Variants of a minibinder against MsrB

The target is peptide methionine sulfoxide reductase MsrB: MTRKIEKTDAEWRAQLSPEEYQVARQKGTERAFTGRYWDCHEQGKYVCVCCGADLFSSEHKFDSGCGWPSFHSAAAPENVEETEDRSHFMLRTEVLCRDCGAHLGHVFEDGPAPTGLRYCINSVSVKLEQDE

The starting minibinder, which serves as the first parent sequence, is: HLSKADREFLRKHMDLYALIVEVMAEMVEEEEDPEMKEMVEKLRKIVEELREKADDELLDKLLDGLQDFAMKYPAMMQRVMQEVRRRRAAQ

Modelled complex:
Amino acid sequence: MTRKIEKTDAEWRAQLSPEEYQVARQKGTERAFTGRYWDCHEQGKYVCVCCGADLFSSEHKFDSGCGWPSFHSAAAPENVEETEDRSHFMLRTEVLCRDCGAHLGHVFEDGPAPTGLRYCINSVSVKLEQDE
Amino acid sequence: HLSKADREFLRKHMDLYALIVEVMAEMVEEEEDPEMKEMVEKLRKIVEELREKADDELLDKLLDGLQDFAMKYPAMMQRVMQEVRRRRAAQ
């Protein structure tokens, strides 16, 4: 399937910081409790760090205690993609930006109402655009 | 010796980590779980050492310990983070 936004690896490396590139393009994971947004309560929307697509909203953010920013819903479900991840004897559901394929994190079914979902997202894969 | 960037990272986060561990220590006092209390006491001592001297291995132990606690006691850690949020909002 062709992505709406396609760039060469060199172009992504030029655009992104080393950590953003390693996580969003190479499927790395930021270390728990170290990211910009795991303890952030500012109002706004979280867009893809790579392409700017709307992904999550502060309205859906909750304190999970897991050390990563957590959301019970995607703000724009059509802009996120879910795929099976079987790495390291774990079955997890990977979450990606549909437009550019950026690795965002994983979604779990142990979240709060109303959805029961927990989108566990790397801070470096998103950018908060604060409300005025 | 720690880099300039590592020292800045530690400074920006240490007040928050110390508050998290302080709230953890308060909440586990009412628990009947010796292992939970022991894990929190180890974390408290690591925070004290890190405030006196920046040390990459101690920082790693702190972050690993926080993650281990969150994995073993997720409900308690959720309560801890809710209280941390409340205290920070009151400042």

Every structure and outcome below is a computed prediction, and none has been confirmed by experiment.

The predicted affinity of the variant carrying D6E and Y17F, set against the parent sequence, comes out ahead. Both mutations lie in the binder's first helix, where position 6 has no steady contact before or after. Tyr17 rests against target Phe33 and hydrogen-bonds to its backbone. Phe17 gives up that bond but touches both Phe33 and Trp38 of the target, suggesting that a plain ring suits this aromatic patch, though the paired mutations leave the credit uncertain. Both are carried forward.

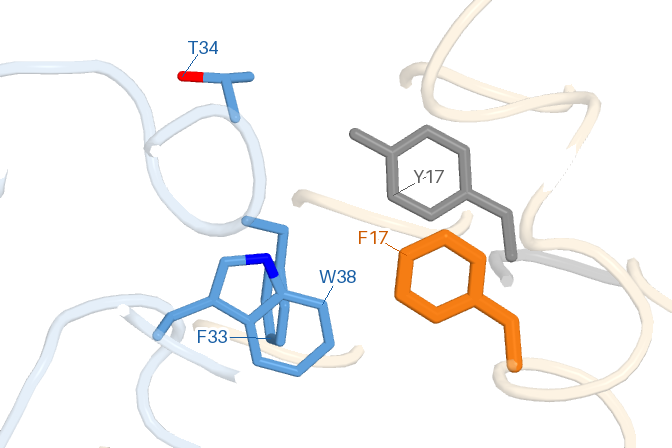
Y17F beside target Phe33, Thr34 and Trp38, with the old side chain in gray, the new one in orange and target residues in blue. Throughout, dashed lines are the polar contacts of just the one model drawn; some don't hold up in repeat predictions, and the text doesn't count them.

Once L10R is made, the binder is expected to grip the target more tightly than the parent sequence does. Leu10, in the first helix, makes no lasting contact, whereas Arg10 hydrogen-bonds to the backbone of target Ala32, and binder His13 now meets target Trp38. These gains apparently outweigh the approach of Arg10 to another positive charge, target Arg31. L10R joins the parent sequence.

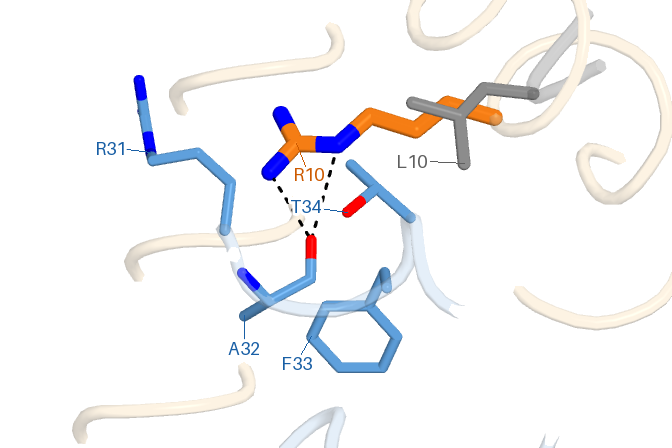
L10R with target Arg31, Ala32, Phe33 and Thr34.

In a word, the prediction for R10I is worse. Isoleucine is shorter and its side chain cannot donate a hydrogen bond, so the link to target Ala32 disappears, along with the contact between binder His13 and target Trp38. Like leucine, it finds no steady partner here. Arg10 stays.

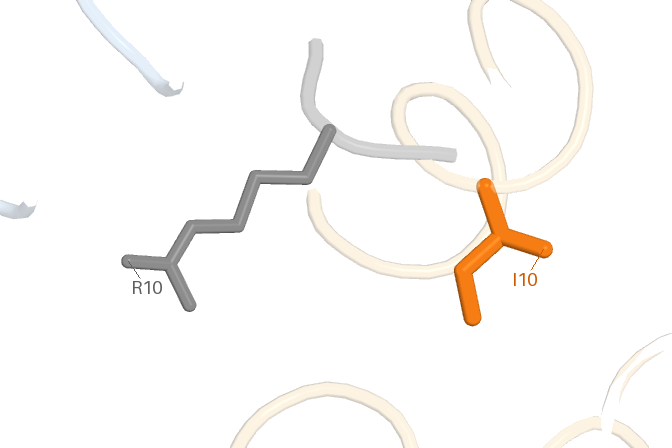
R10I, with the old binder laid onto the new pose and no target residue near enough to draw.

Set against the parent sequence, the F9S variant comes out ahead in modelled affinity. Phe9, in the first helix, lies against target Thr34 and Trp38. Ser9 lets go of the tryptophan but still touches the threonine and adds a hydrogen bond to its backbone, while binder Arg10 gains contact with target Phe33. A small polar side chain probably fits this loop better than a bulky ring. F9S is kept.

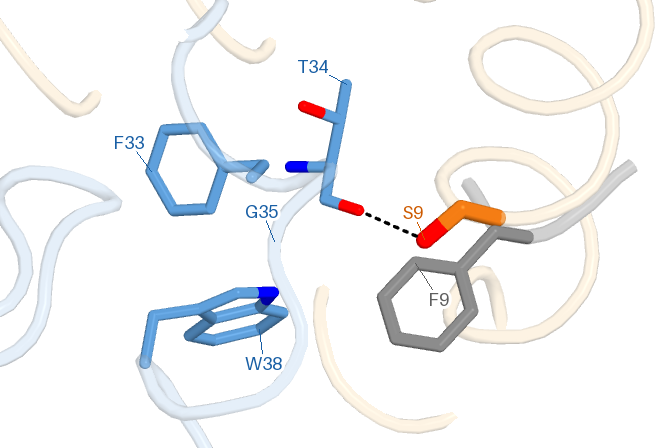
F9S with target Phe33, Thr34, Gly35 and Trp38.

With R88F, the binder is predicted to hold the target more loosely than the parent sequence does. Arg88, in the fourth helix, forms a salt bridge with target Asp39, while the uncharged Phe88 has no stable contact. New hydrogen bonds, from binder His13 to target Asp39 and from binder Arg85 to target His41, seem not to repay the loss. Arg88 is retained.

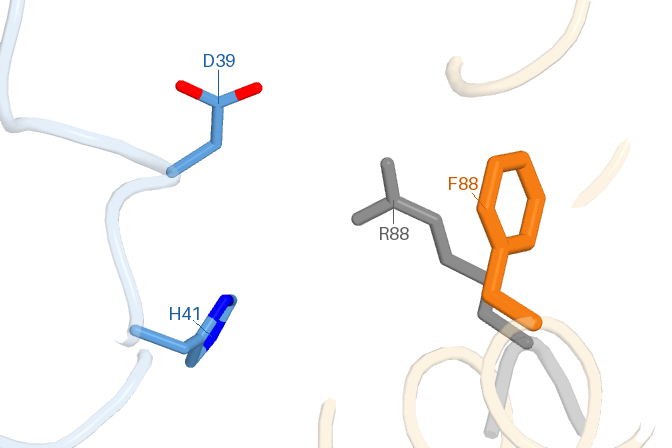
R88F with target Asp39 and His41.

The computed verdict on Q78K is far worse. In the parent sequence, Gln78 of the fourth helix nestles against target Phe62 and Pro112 and hydrogen-bonds to the backbone of target Asp110. The variant cannot be placed reliably on the target, so its contacts are unknown, but a charged amine may be a poor substitute for a neutral amide in this niche. Gln78 stays.

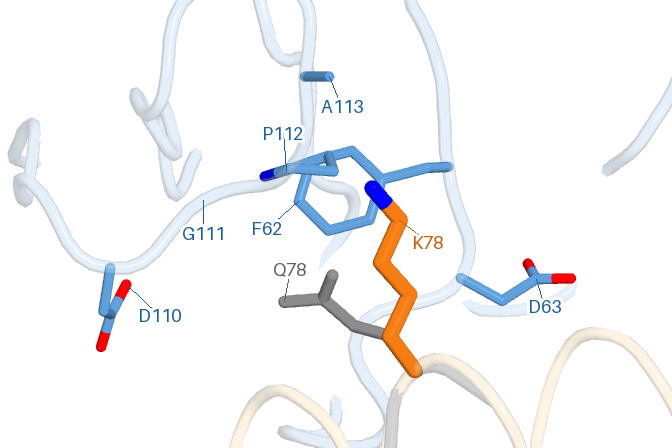
Q78K laid onto the earlier design's pose, with target Phe62, Asp110 and Pro112.

The predicted affinity of the variant combining F17I and M81K falls far behind that of the parent sequence. Binder Phe17 ordinarily touches target Phe33 and Trp38, and Met81, in the fourth helix, lies along target Asp63 and Gly65. No trustworthy pose emerges for the variant. Removing the ring, putting a charge in place of methionine, or both could be responsible, and neither mutation is kept.

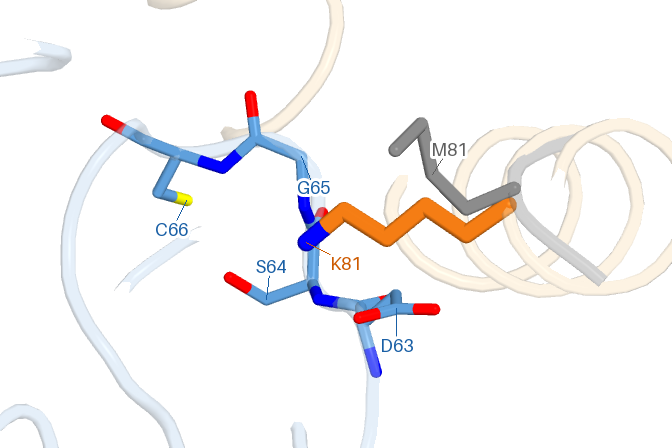
M81K laid onto the earlier design's pose, with target Asp63, Ser64, Gly65 and Cys66.

Once L63E and Q78V are made, the expected grip is far looser than that of the parent sequence. The binder's placement becomes uncertain, leaving only the old contacts to reason from. Leu63, in the third helix, leans on target Phe33, an unlikely partner for a carboxylate, and valine at binder position 78 could not make a side-chain hydrogen bond to target Asp110. Either may do the damage, and both are dropped.

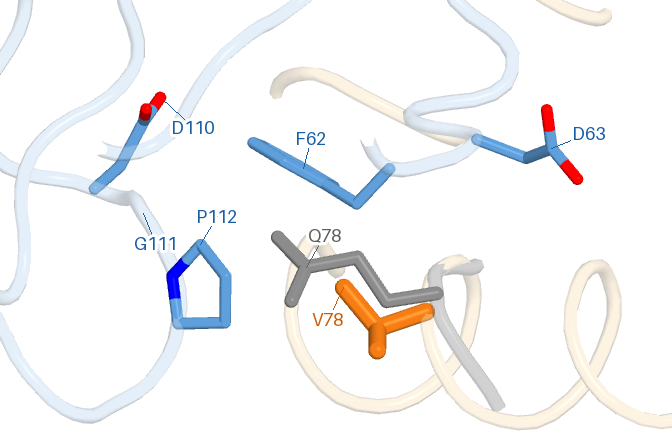
Q78V laid onto the earlier design's pose, with target Phe62, Asp110 and Pro112.

For L63Y together with R85Y, the prediction in brief is much worse. Binder Tyr63 still touches target Phe33, and Tyr85, in the fourth helix, keeps the arginine's contact with target His41 while adding target Asp63. These local contacts do not explain the result. Farther away, binder Leu2 loses target Arg31 and binder Glu6 loses target Thr34, so the rings may disturb how the binder sits. The parent sequence stands.

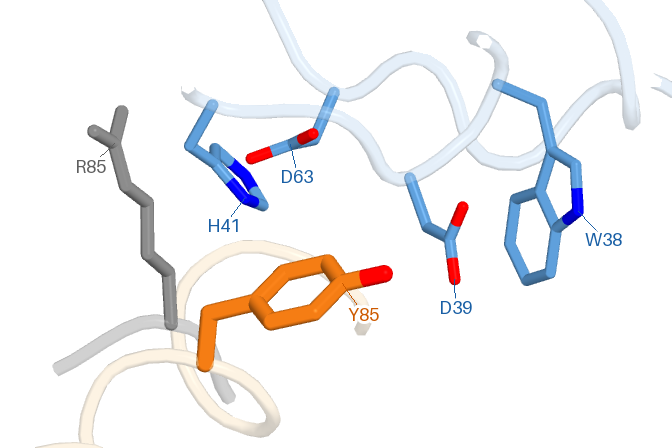
R85Y with target Trp38, Asp39, His41 and Asp63.

In computed affinity, the F17Y variant comes out far behind the parent sequence. Tyr17 regains its hydrogen bond to the backbone of target Phe33 but loses target Trp38. The pose shifts, drawing binder Asp60 against target Arg31 while binder Leu2 and Glu6 lose contacts. This reversal isolates position 17 and suggests that satisfying the hydroxyl costs a better overall fit. Phe17 stays.

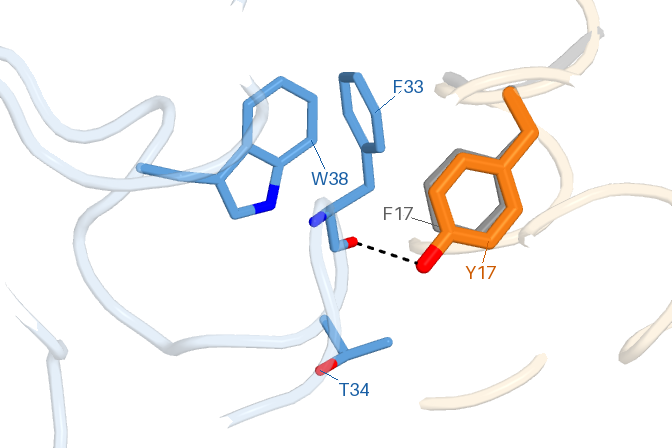
F17Y with target Phe33, Thr34 and Trp38, the old binder laid onto the new pose.

With S9N and R88H, the binder is predicted to grip more loosely than the parent sequence does. Binder Asn9 preserves both the contact and the backbone hydrogen bond with target Thr34, although binder Arg10 slips off target Phe33. Binder His88, shorter than arginine and mostly neutral, loses the salt bridge to target Asp39. That echoes R88F, but the two mutations cannot be judged separately, and neither is adopted.

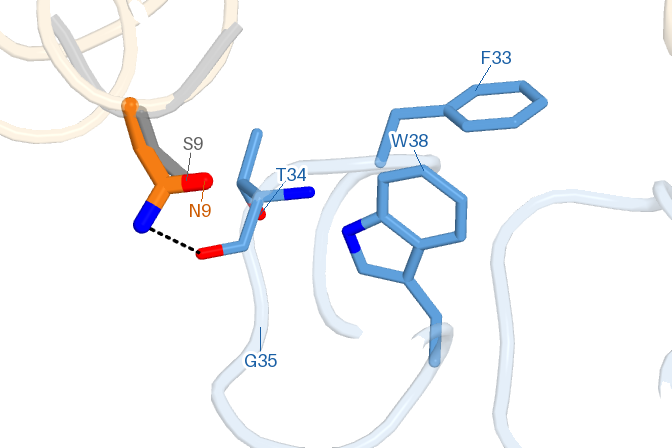
S9N with target Phe33, Thr34, Gly35 and Trp38.

Summed up, the modelled effect of P74Y is far worse. Pro74, in the fourth helix, sits against target Asp110, whereas the much larger tyrosine reaches target Ser64, Cys66 and Arg118 instead. Across the interface, binder Ser9 loses its hydrogen bond to target Thr34 and binder Leu2 leaves target Arg31. The ring seems to win new contacts by unsettling existing ones, and Pro74 is retained.

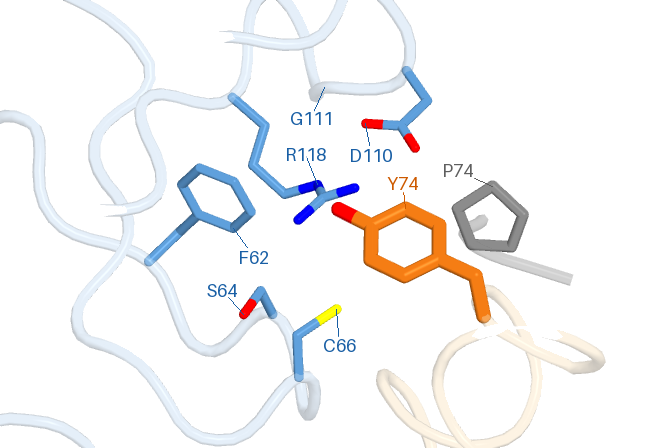
P74Y with target Ser64, Cys66, Asp110 and Arg118.

The predicted affinity of the variant pairing L66D with P74Y trails the parent sequence by a wide margin. Leu66, in the third helix, only grazes target Phe33 and Gly65, and aspartate would bring a charge near that nonpolar surface. No dependable pose is found. Since P74Y is already costly alone, the share owed to L66D is unclear. Both are set aside.

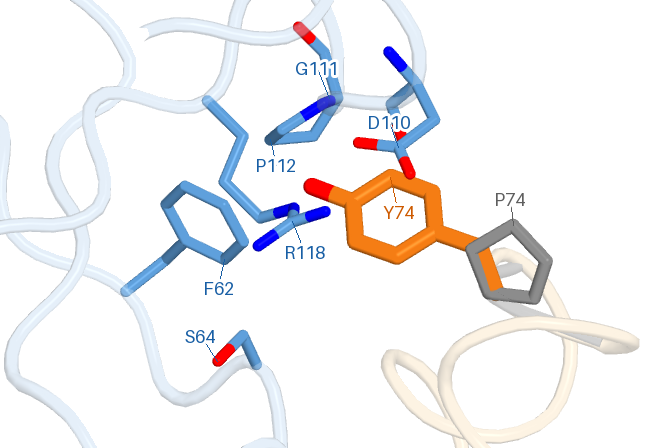
P74Y laid onto the earlier design's pose, with target Phe62, Ser64, Asp110 and Arg118.

Once R10Y and H13E are made, the binder is expected to hold on far more weakly than the parent sequence does. In the first helix, Arg10 bonds to the backbone of target Ala32 and touches target Phe33 and Thr34, while His13 rests on target Trp38. Neither replacement keeps a steady contact. Weaker anchoring of this helix is the likely cause, though the blame cannot be divided. The parent sequence is unchanged.

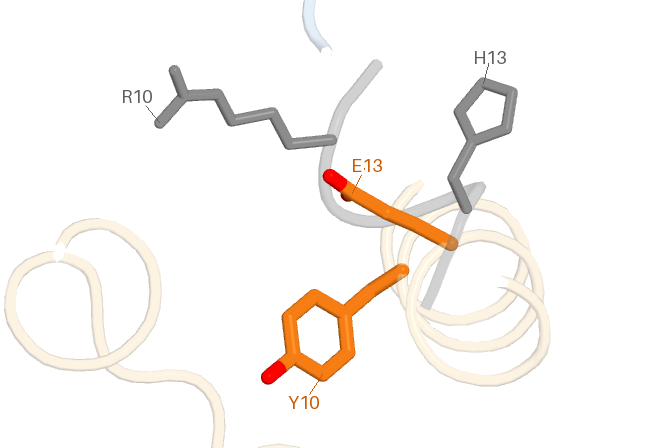
R10Y and H13E, with the old binder laid onto the new pose and no target residue near enough to draw.

In a word, the prediction for Q82E is neutral. Position 82, in the fourth helix, has no persistent target contact as either glutamine or glutamate, which is probably why the added charge matters little. Gln82 stays.

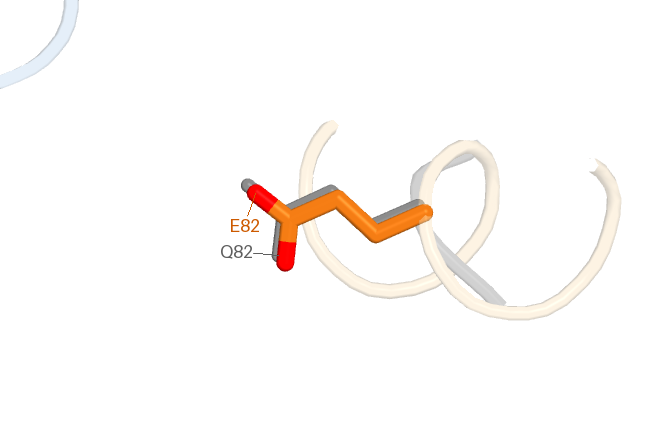
Q82E, with no target residue near enough to draw.

Set against the parent sequence, the S9Q variant comes out far behind in predicted affinity. Binder Gln9 loses the serine's contact and hydrogen bond with target Thr34, and binder Leu2 and Glu6 lose contacts too. Serine and asparagine both make that bond while glutamine and phenylalanine do not, so the position appears to call for shortness as well as polarity. Ser9 stays.

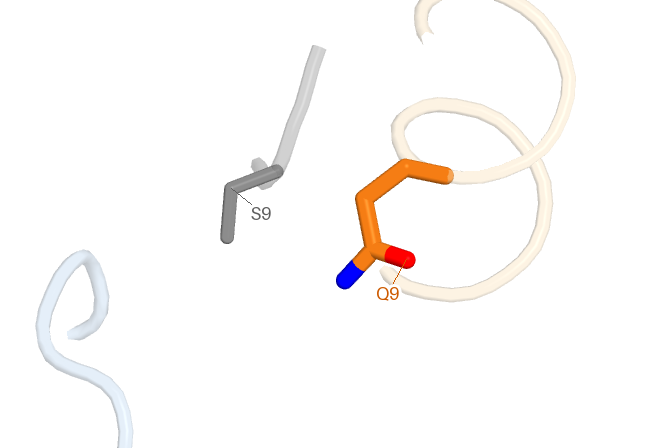
S9Q, with the old binder laid onto the new pose and no target residue near enough to draw.

The best design overall carries D6E, F9S, L10R and Y17F. Its interface is modelled with confidence, and its predicted binding is far better than that of the starting design.

Its sequence is: HLSKAERESRRKHMDLFALIVEVMAEMVEEEEDPEMKEMVEKLRKIVEELREKADDELLDKLLDGLQDFAMKYPAMMQRVMQEVRRRRAAQ

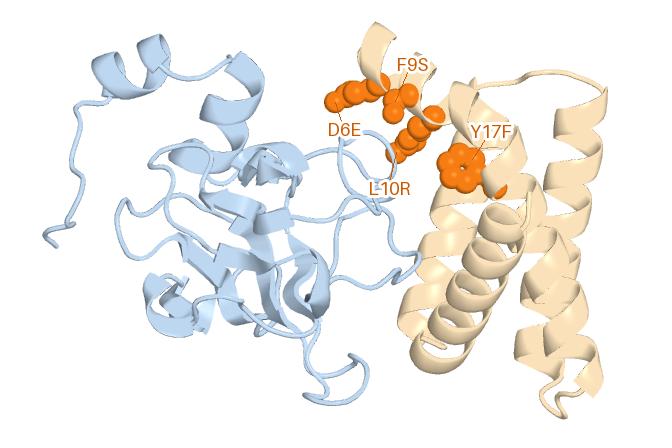
The whole final complex, with the target in pale blue, the binder in pale orange and the side chains changed by D6E, F9S, L10R and Y17F as orange spheres.

Against MsrB, the predictions favor a binder that covers target Phe33 and Trp38 and hydrogen-bonds to the nearby loop backbone. In the first helix, that means a short polar side chain at position 9, a long hydrogen-bond donor such as arginine at 10, and an aromatic ring without a hydroxyl at 17. In the fourth helix, they favor compact proline at 74, a neutral amide at 78 for the backbone of target Asp110, and a positive charge at 88 for target Asp39. Binder His13, Leu63, Met81 and Arg85 also line the interface, although each is mutated only in combination, so their individual needs are less certain.

The predictions argue against large side chains at binder positions 9 and 74, aliphatic ones at 10, tyrosine at 17, lysine at 78 and removal of the charge at 88. They also favor judging a new contact by its effect on the whole interface, since a local gain can come with losses elsewhere.